An arginine on a helix of the target, a DUF1840 domain-containing protein, stood out in this site: the starting nanobody met it with a salt bridge, a hydrogen bond and side-chain packing. All structures here were predicted, and each effect on binding was a computational judgment of the interface, not a measurement.

Target sequence: MITFSCDAYENISYFNDVAKSLLSLMGHSGAVPGALTAEEVSEALSNLQQGLGRDKTNSAQKDTDDEEPQISLRKRAVPLISMLEAAVKKKCDVMWS

Starting nanobody, numbered sequentially along the chain: QLQLVESGGGLVQAGGSMRLSCAASGFSDDDAIGWHRQAPGKQRELVAKIWDDLPDYDDSVKGRFTISRDNTKNTVYLQMNSLKVEDTAVYYCAATERDYAEEYDYWGQGTQVTVSS

Structure prediction before any mutation:
């Protein structure tokens, strides 16, 4: 279990492989423990949303029809996205361990 | 009324299989339901959870345990295969309205699983 925390949100826990997949989409190495400074959170949030959304935007293209694991990761990411949005708004560091 | 009732625990030989059931009255697929276990002298740990029909597993049980939900029966199952002595614990079904929460809000009574060598 890897737990994300910041001052602006309640703690969020994921199993290791889910957490590491989300960290990778945020543009992070996946090292545990780790942190984002308040200044880094906005870019990490943007990276995460872009990584989760790119498979959805090509639904008119029939070449990308087997993206169910990425759709599932998008659903799992919703609480973390909310934490990162709150951290951007409140200018908080985000940590995980 | 919100209620969690476990069944299916017992004694099994190492390498064997067992299925636990959790009757989860009053909960929906928006609620996270997780199987936690507590071995003697150890902290309680979450080993499998299901939310919105998405299963997730701790590394220690991945590939051996399968969590599933039958919404027509309001029941969550934990199929445990390739059981090891270290899987011996009291298994608790728990629920929360937050799939990411560190702490679960509602708990069953627990069922003993004993794996003998």
């Amino acid at each position: 279990m890897i737990t994300f925390s910041c001052d602006a949100y309640e703690n969020i826990s994921y199993f290791n492989d889910v957490a590491k997949s989300l960290l990778s989409l945020m543009g992070h190495s996946g090292a545990v423990p780790g942190a984002l400074t308040a200044e880094e959170v906005s870019e990490a949030l943007s990276n995460l949303q872009q990584g989760l959304g790119r498979d959805k935007t090509n639904s008119a293209q029939k070449d990308t029809d087997d993206e169910e694991p990425q759709i599932s990761l998008r659903k799992r990411a919703v609480p973390l996205i909310s934490m990162l949005e709150a951290a951007v708004k409140k200018k908080c560091d985000v940590m995980w361990s | 009324q919100l209620q969690l009732v476990e069944s299916g625990g017992g004694l099994v030989q190492a390498g064997g299989s067992m299925r636990l059931s959790c009757a989860a009255s009053g909960f929906s697929d928006d609620d996270a339901i997780g199987w936690h276990r507590q071995a003697p002298g150890k902290q309680r740990e979450l080993v499998a959870k299901i939310w919105d029909d998405l299963p997730d597993y701790d590394d220690s049980v991945k590939g051996r345990f399968t969590i599933s939900r039958d919404n027509t029966k309001n029941t969550v199952y934990l199929q445990m295969n390739s059981l090891k002595v270290e899987d011996t614990a009291v298994y608790y079904c728990a629920a929360t309205e937050r799939d990411y929460a560190e702490e679960y809000d509602y708990w069953g009574q627990g069922t003993q699983v004993t794996v003998s060598s």

That arginine was Arg76. From the binder's CDR2, Asp56 formed the salt bridge, Pro55 made a backbone hydrogen bond and Leu54 lay against it, while Trp51 and Asp52 engaged target Lys75. Binder Leu46, Lys49, Asp56 and Asp58 gathered around target Phe15, and CDR3 reached target Glu10, Asn11, Ser13 and Pro79.

## Variant 1

With D56E+E102Y, computed binding went down from the starting design, the first incumbent. Binder Asp56 had paired with Arg76, and Glu102 had hydrogen-bonded to target Asn11. The larger replacements may have fitted poorly, but no reliable pose emerged to show it.

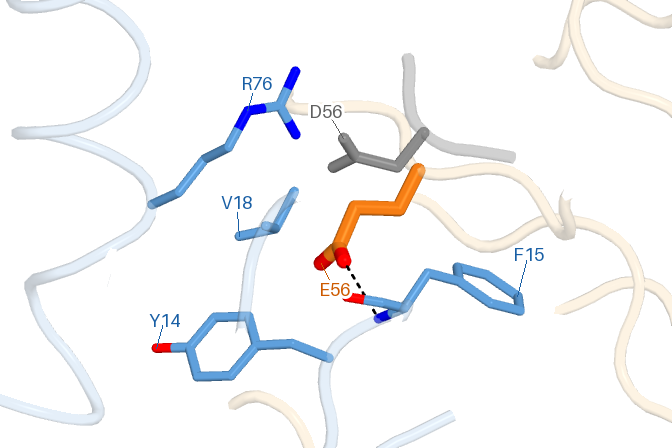
D56E near target Phe15 and Arg76, with the old side chain gray, the new one orange and target residues blue. These views use one predicted model apiece and draw its polar contacts as dashes; some don't hold up in repeat predictions, and the text doesn't count them.

## Variant 2

W51L+Y57N+D58E had a strongly negative predicted effect. Binder Trp51 had rested against target Lys75 and Asp58 against Phe15, which Tyr57 only grazed. The new placement was uncertain, so lost packing was only a possible cause.

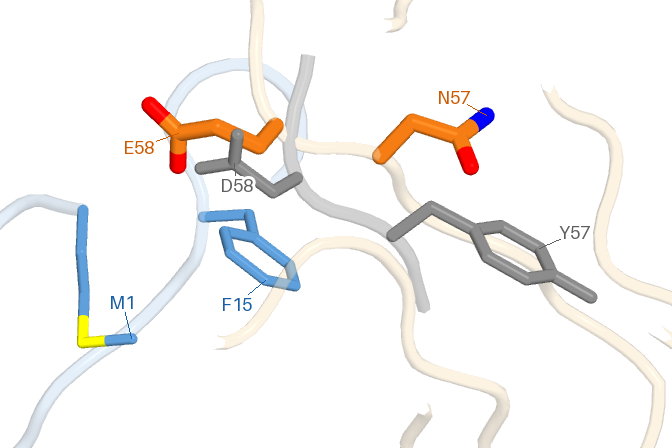
D58E and Y57N beside target Met1 and Phe15.

## Variant 3

P55A+E97D+R98S+E102D lowered computed binding. Serine could not reproduce Arg98's salt bridge to target Glu10, and the shorter Asp102 may have fallen short of Asn11, although the model settled on no clear arrangement.

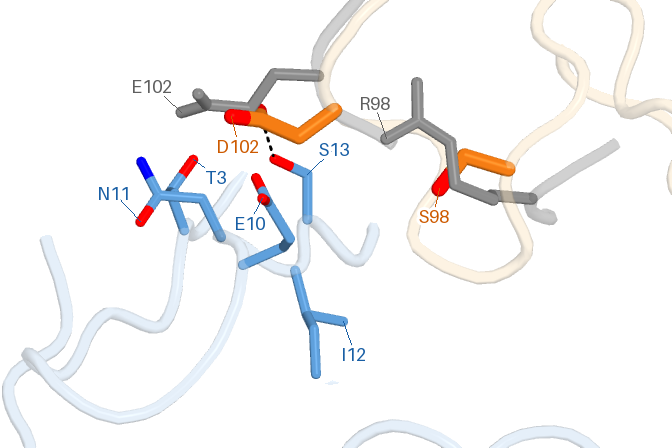
E102D and R98S with target Glu10, Asn11 and Ser13.

## Variant 4

Computed binding went up with D99P+Y100F+E102H, which became the incumbent. Binder Phe100 kept the backbone hydrogen bond to target Ser13 and the packing on Pro79, and added contacts with Ile12, Tyr14 and Arg76. Without a hydroxyl, the ring plausibly settled better between strand and helix. Position 102 switched its hydrogen bond from Asn11 to Ser13, and Pro99 made no lasting contact. No single replacement could be credited.

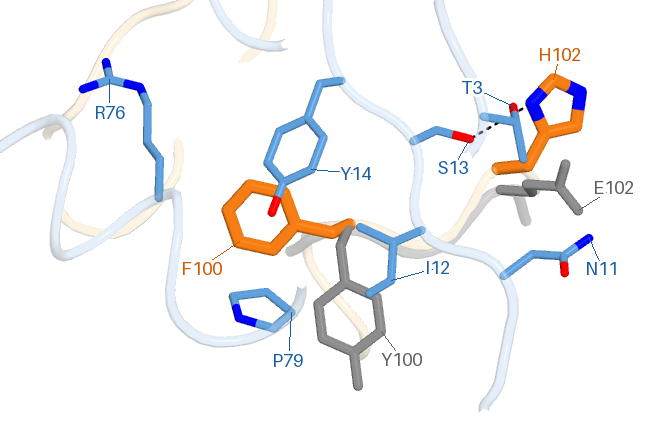
Y100F and E102H among target Ile12, Ser13, Tyr14, Arg76 and Pro79.

## Variant 5

The predicted effect of A101S+H102A was positive, and both replacements were carried forward. The contacts did not explain why: the new residues merely brushed target Ser13, while His102's hydrogen bond and binder Arg98's salt bridge to Glu10 disappeared.

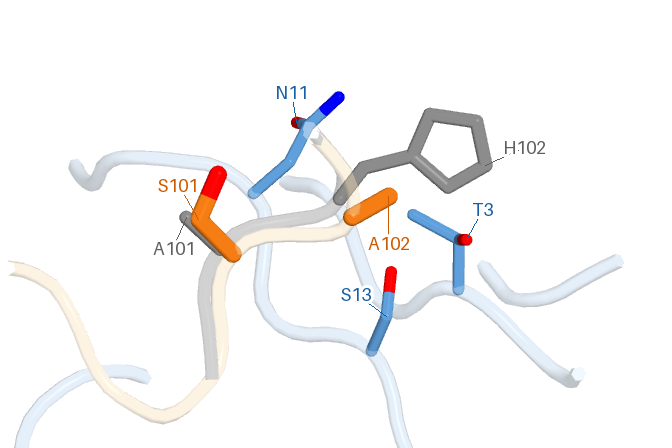
H102A and A101S near target Thr3, Asn11 and Ser13.

## Variant 6

L54I+P55A+Y57A+F100Y sent computed binding sharply down. Ile54 lost leucine's packing on target Ser72, and Tyr100 no longer packed against Tyr14 or Arg76. This looser fit may have outweighed the salt bridges gained from binder Asp53 to Lys75 and Arg98 to Glu10.

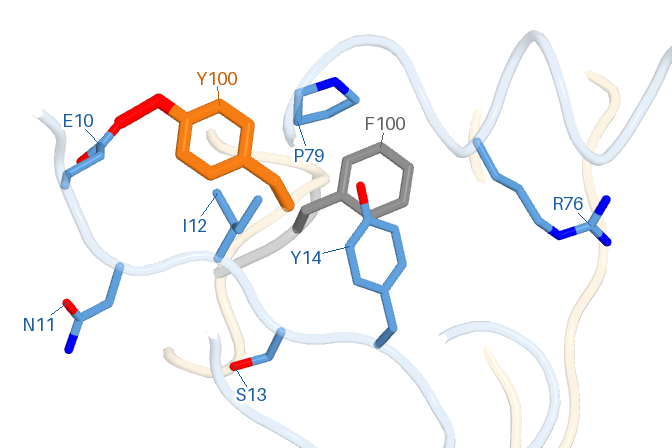
F100Y with target Ile12, Tyr14, Arg76 and Pro79.

## Variant 7

For D31Y+P55A+F100Y+A102D, the predicted effect was negative. This time Tyr100 held on to target Tyr14 and Arg76 but lost Ile12. Ala55 kept the backbone bond, Asp102 skimmed target Thr3 and Ser13, and Tyr31 had no stable contact. These modest shifts left the cause unclear.

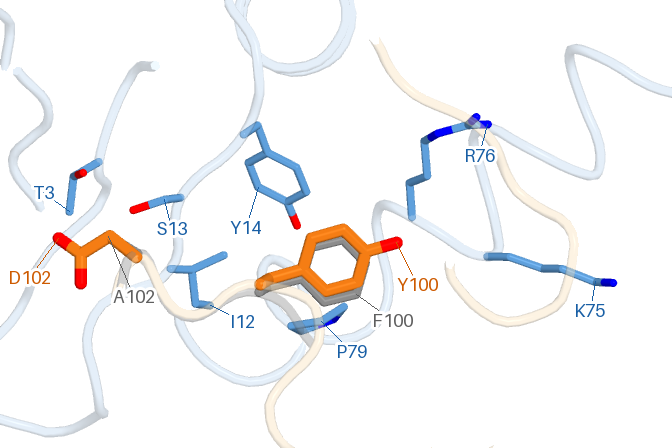
F100Y and A102D near target Thr3, Ser13, Tyr14 and Pro79.

## Variant 8

Computed binding fell steeply with K49V+W51Q+Y57L+S101L, and the pose became unreliable. Of the replaced residues, only Trp51 had made substantial contact, with target Lys75. An indole offers a broad surface for lysine's hydrocarbon stem, so its loss was a reasonable suspect.

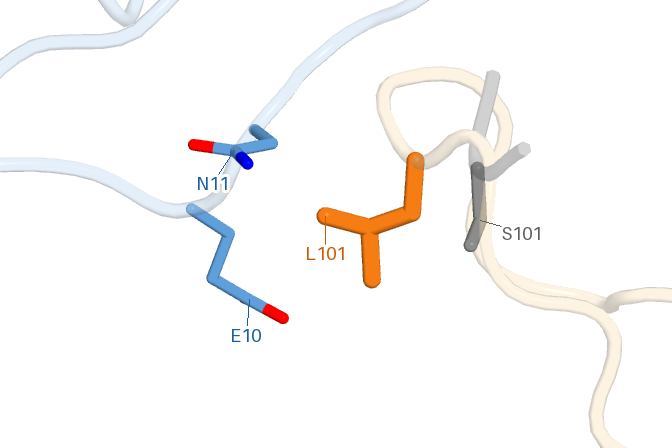
S101L beside target Glu10 and Asn11.

## Variant 9

W51L+Y57T+D58F was strongly negative in the prediction, with no dependable pose. As in variant 2, the binder residues lying against target Lys75 and Phe15 changed together, and an aromatic ring at 58 did not rescue the combination.

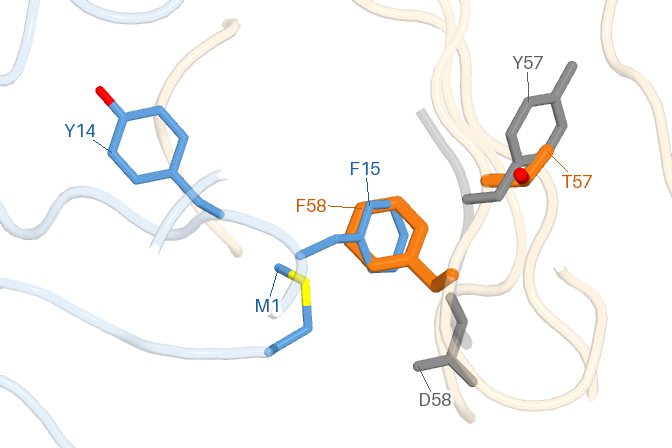
D58F and Y57T, laid onto the earlier pose, near target Met1 and Phe15.

## Variant 10

K49R+P55D+A102H+Y104W raised computed binding and gave the new incumbent. Where alanine had hardly reached the target, His102 hydrogen-bonded to Thr3 and Ser13, packed against Thr3, Asn11 and Ile12, and paired backbones with Asn11. Histidine's flat, polar ring seemed well suited to this strand surface.

Arg49 gained a hydrogen bond to the backbone of target Ser13, Asp55 kept the backbone bond to Arg76, and Trp104 made no persistent contact. Elsewhere, binder Asp53 formed a salt bridge with Lys75, while Arg98 and Ser101 engaged Glu10. The gain belonged to the whole set.

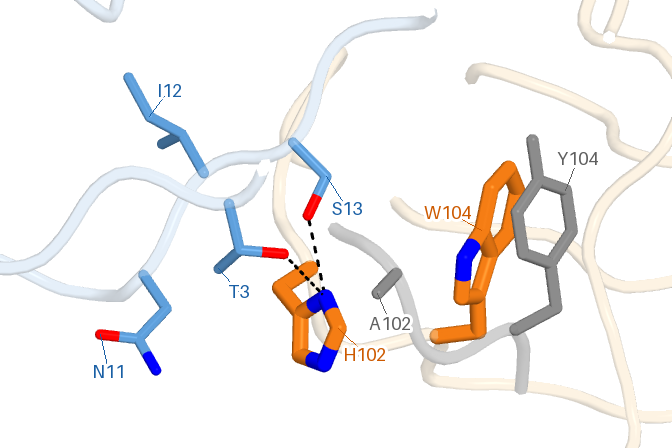
A102H and Y104W with target Thr3, Asn11, Ile12 and Ser13.

## Variant 11

D53E+D56L+D58I+S101E brought a large drop in computed binding. Leucine removed the charge facing target Arg76, and Glu101 put an acid where serine had bonded to target Glu10. Both looked electrostatically unfavorable, though the new contacts could not be assigned.

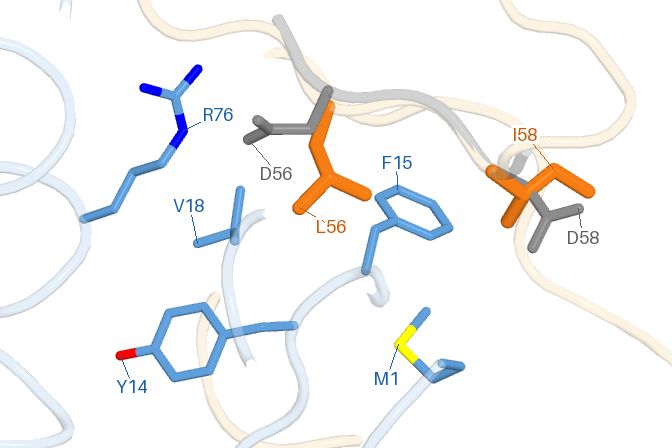
D56L and D58I, overlaid on the earlier pose, near target Phe15 and Arg76.

## Variant 12

The predicted effect of D53Q+D55Q+D56Y+F100I was heavily negative, leaving the placement unresolved. The binder lost acids that had paired with target Lys75 and Arg76, along with the ring lying against Tyr14 and Pro79, probably weakening both loops' hold.

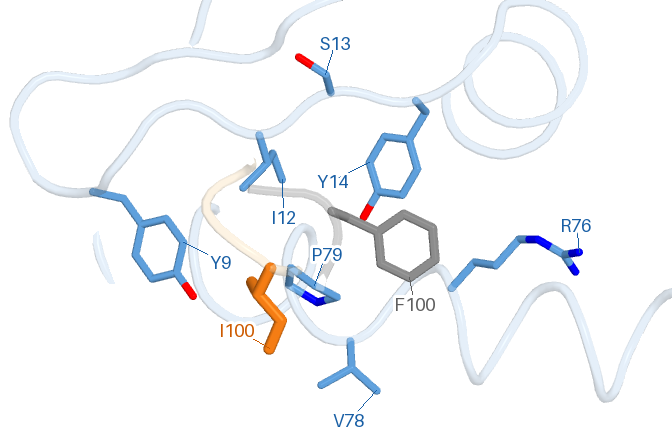
F100I, placed on the earlier pose, among target Tyr14, Arg76 and Pro79.

## Variant 13

With R49N+D56Y+H102Q, computed binding went far down and no trustworthy pose remained. Tyrosine could not supply Asp56's salt bridge, and the other replacements likely disturbed the hydrogen bonds to target Ser13 and Thr3.

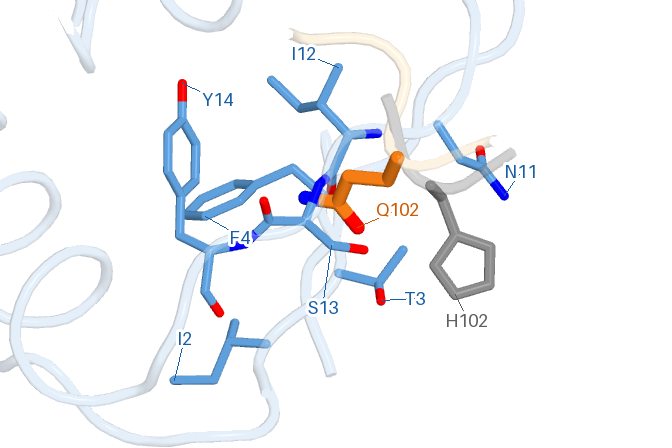
H102Q, superimposed on the earlier pose, near target Thr3, Asn11 and Ser13.

## Variant 14

L54W+Y57G+D58R cut computed binding severely. Leu54 had fitted against target Ser72, Lys75 and Arg76, where tryptophan may have been too bulky. Without a firm pose, a floppier backbone at 57 or the reversed charge at 58 was equally plausible.

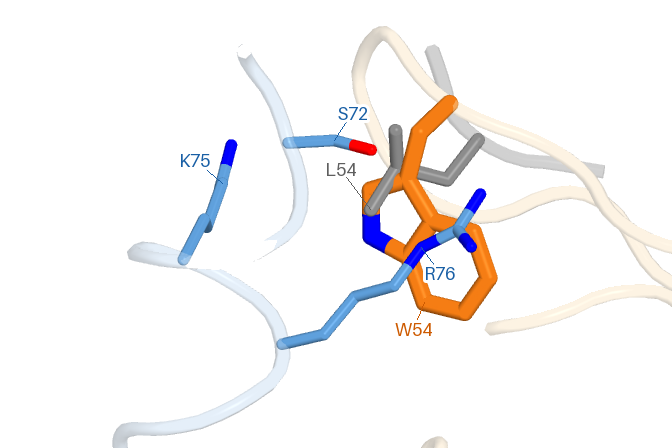
L54W beside target Ser72, Lys75 and Arg76.

## Variant 15

D58V+R98E+S101L produced a large negative predicted effect and an uncertain pose. Binder Arg98 and Ser101 had both bonded to target Glu10; glutamate would be expected to repel it, and leucine's side chain cannot hydrogen-bond.

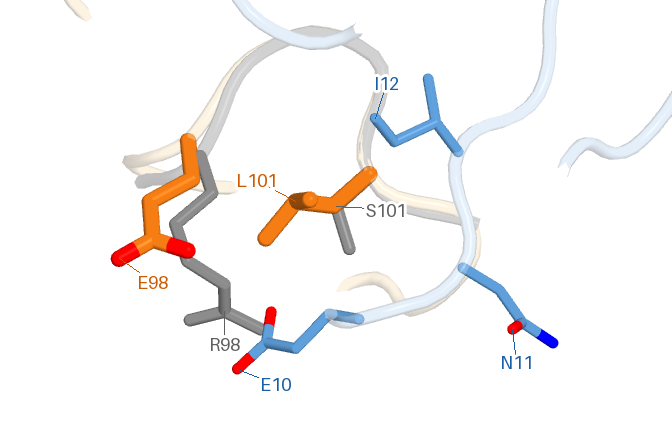
S101L and R98E near target Glu10, Asn11 and Ile12.

## Variant 16

Computed binding plunged with L54Y+D56V+R98H+F100T. The old residues had provided salt bridges to target Arg76 and Glu10 and much of the helix packing. With no convincing new pose, the blame could not be divided.

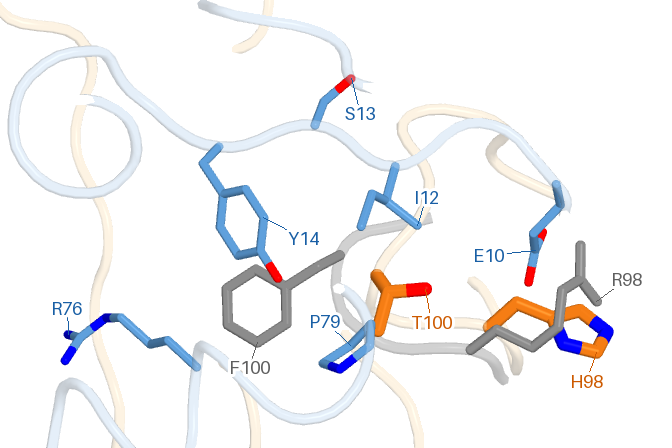
F100T and R98H, laid onto the earlier pose, with target Glu10, Tyr14 and Pro79.

## Variant 17

R49L+D58Y+R98E+F100W drove computed binding far below the incumbent's. Leucine lacked Arg49's hydrogen-bonding group, Glu98 reversed the charge facing target Glu10, and tryptophan may have crowded Phe100's niche. The modelled placement was too doubtful to check this.

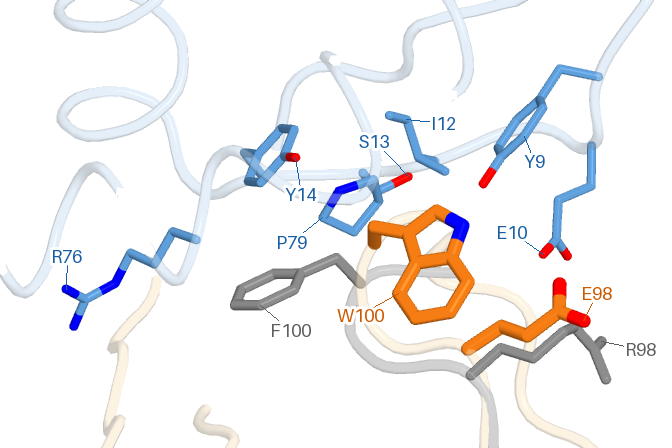
F100W and R98E, overlaid on the earlier pose, near target Glu10, Tyr14 and Arg76.

## Variant 18

For D56A+F100Y, the predicted effect was strongly negative, with no settled pose. Both original residues had contacted target Arg76, so removing its charge partner while altering the neighboring ring may have compounded the damage.

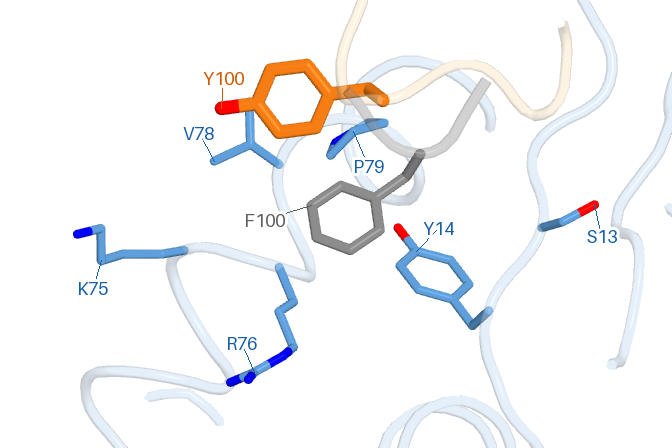
F100Y, placed on the earlier pose, beside target Tyr14, Arg76 and Pro79.

## Variant 19

D52E+D56G reduced computed binding. Glu52 preserved the salt bridge to target Lys75, whereas Gly56 lost Arg76 and only grazed Phe15. That pointed to position 56 as the likelier cause, despite a new hydrogen bond from binder Asp59 to target Asn16.

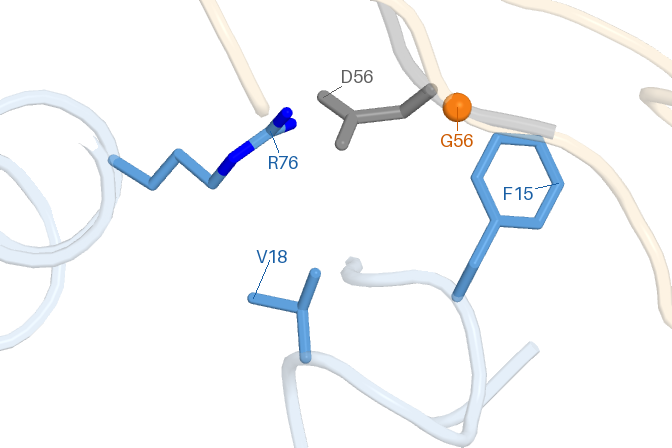
D56G with target Phe15, Val18 and Arg76.

## What the predictions favored

Variant 10 was the best design, with a confidently modelled interface and computed binding far above the start. Its net replacements were K49R+P55D+D99P+Y100F+A101S+E102H+Y104W.

Final sequence: QLQLVESGGGLVQAGGSMRLSCAASGFSDDDAIGWHRQAPGKQRELVARIWDDLDDYDDSVKGRFTISRDNTKNTVYLQMNSLKVEDTAVYYCAATERPFSHEWDYWGQGTQVTVSS

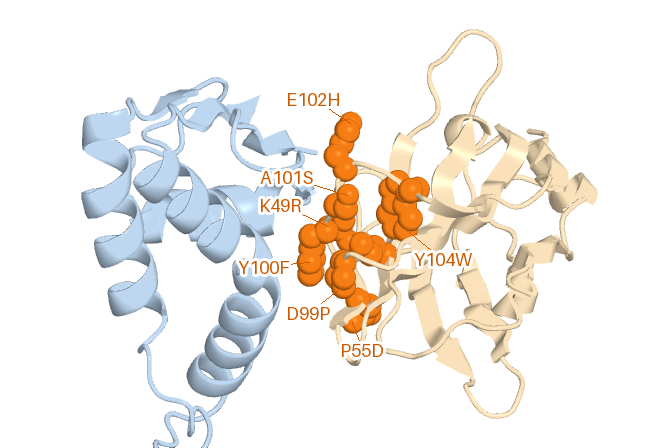
The final complex, with the target pale blue, the binder pale orange and side chains that differ from the start as orange spheres.

Against the target's basic helix, the predictions favored an acidic CDR2: Asp52 and Asp53 for Lys75, and Asp56 for Arg76, with Trp51 and Leu54 supplying packing. Binder Leu46 and Asp58 covered target Phe15, and binder Lys62 paired with target Asp17.

Along the strand, they favored binder Phe100 against Tyr14, Arg76 and Pro79, hydrogen-bonding side chains at 49, 101 and 102, and backbone pairing with Ser13 and Asn11. Binder Arg98 complemented Glu10, although one gain came without that bridge.

The predictions argued against stripping CDR2's acids, placing acids opposite target Glu10, or exchanging Phe100, even for another aromatic. Every variant that replaced binder Trp51, Leu54, Asp56, Tyr57 or Asp58 also lost ground, but replacements always came in groups, so these preferences remained inferences.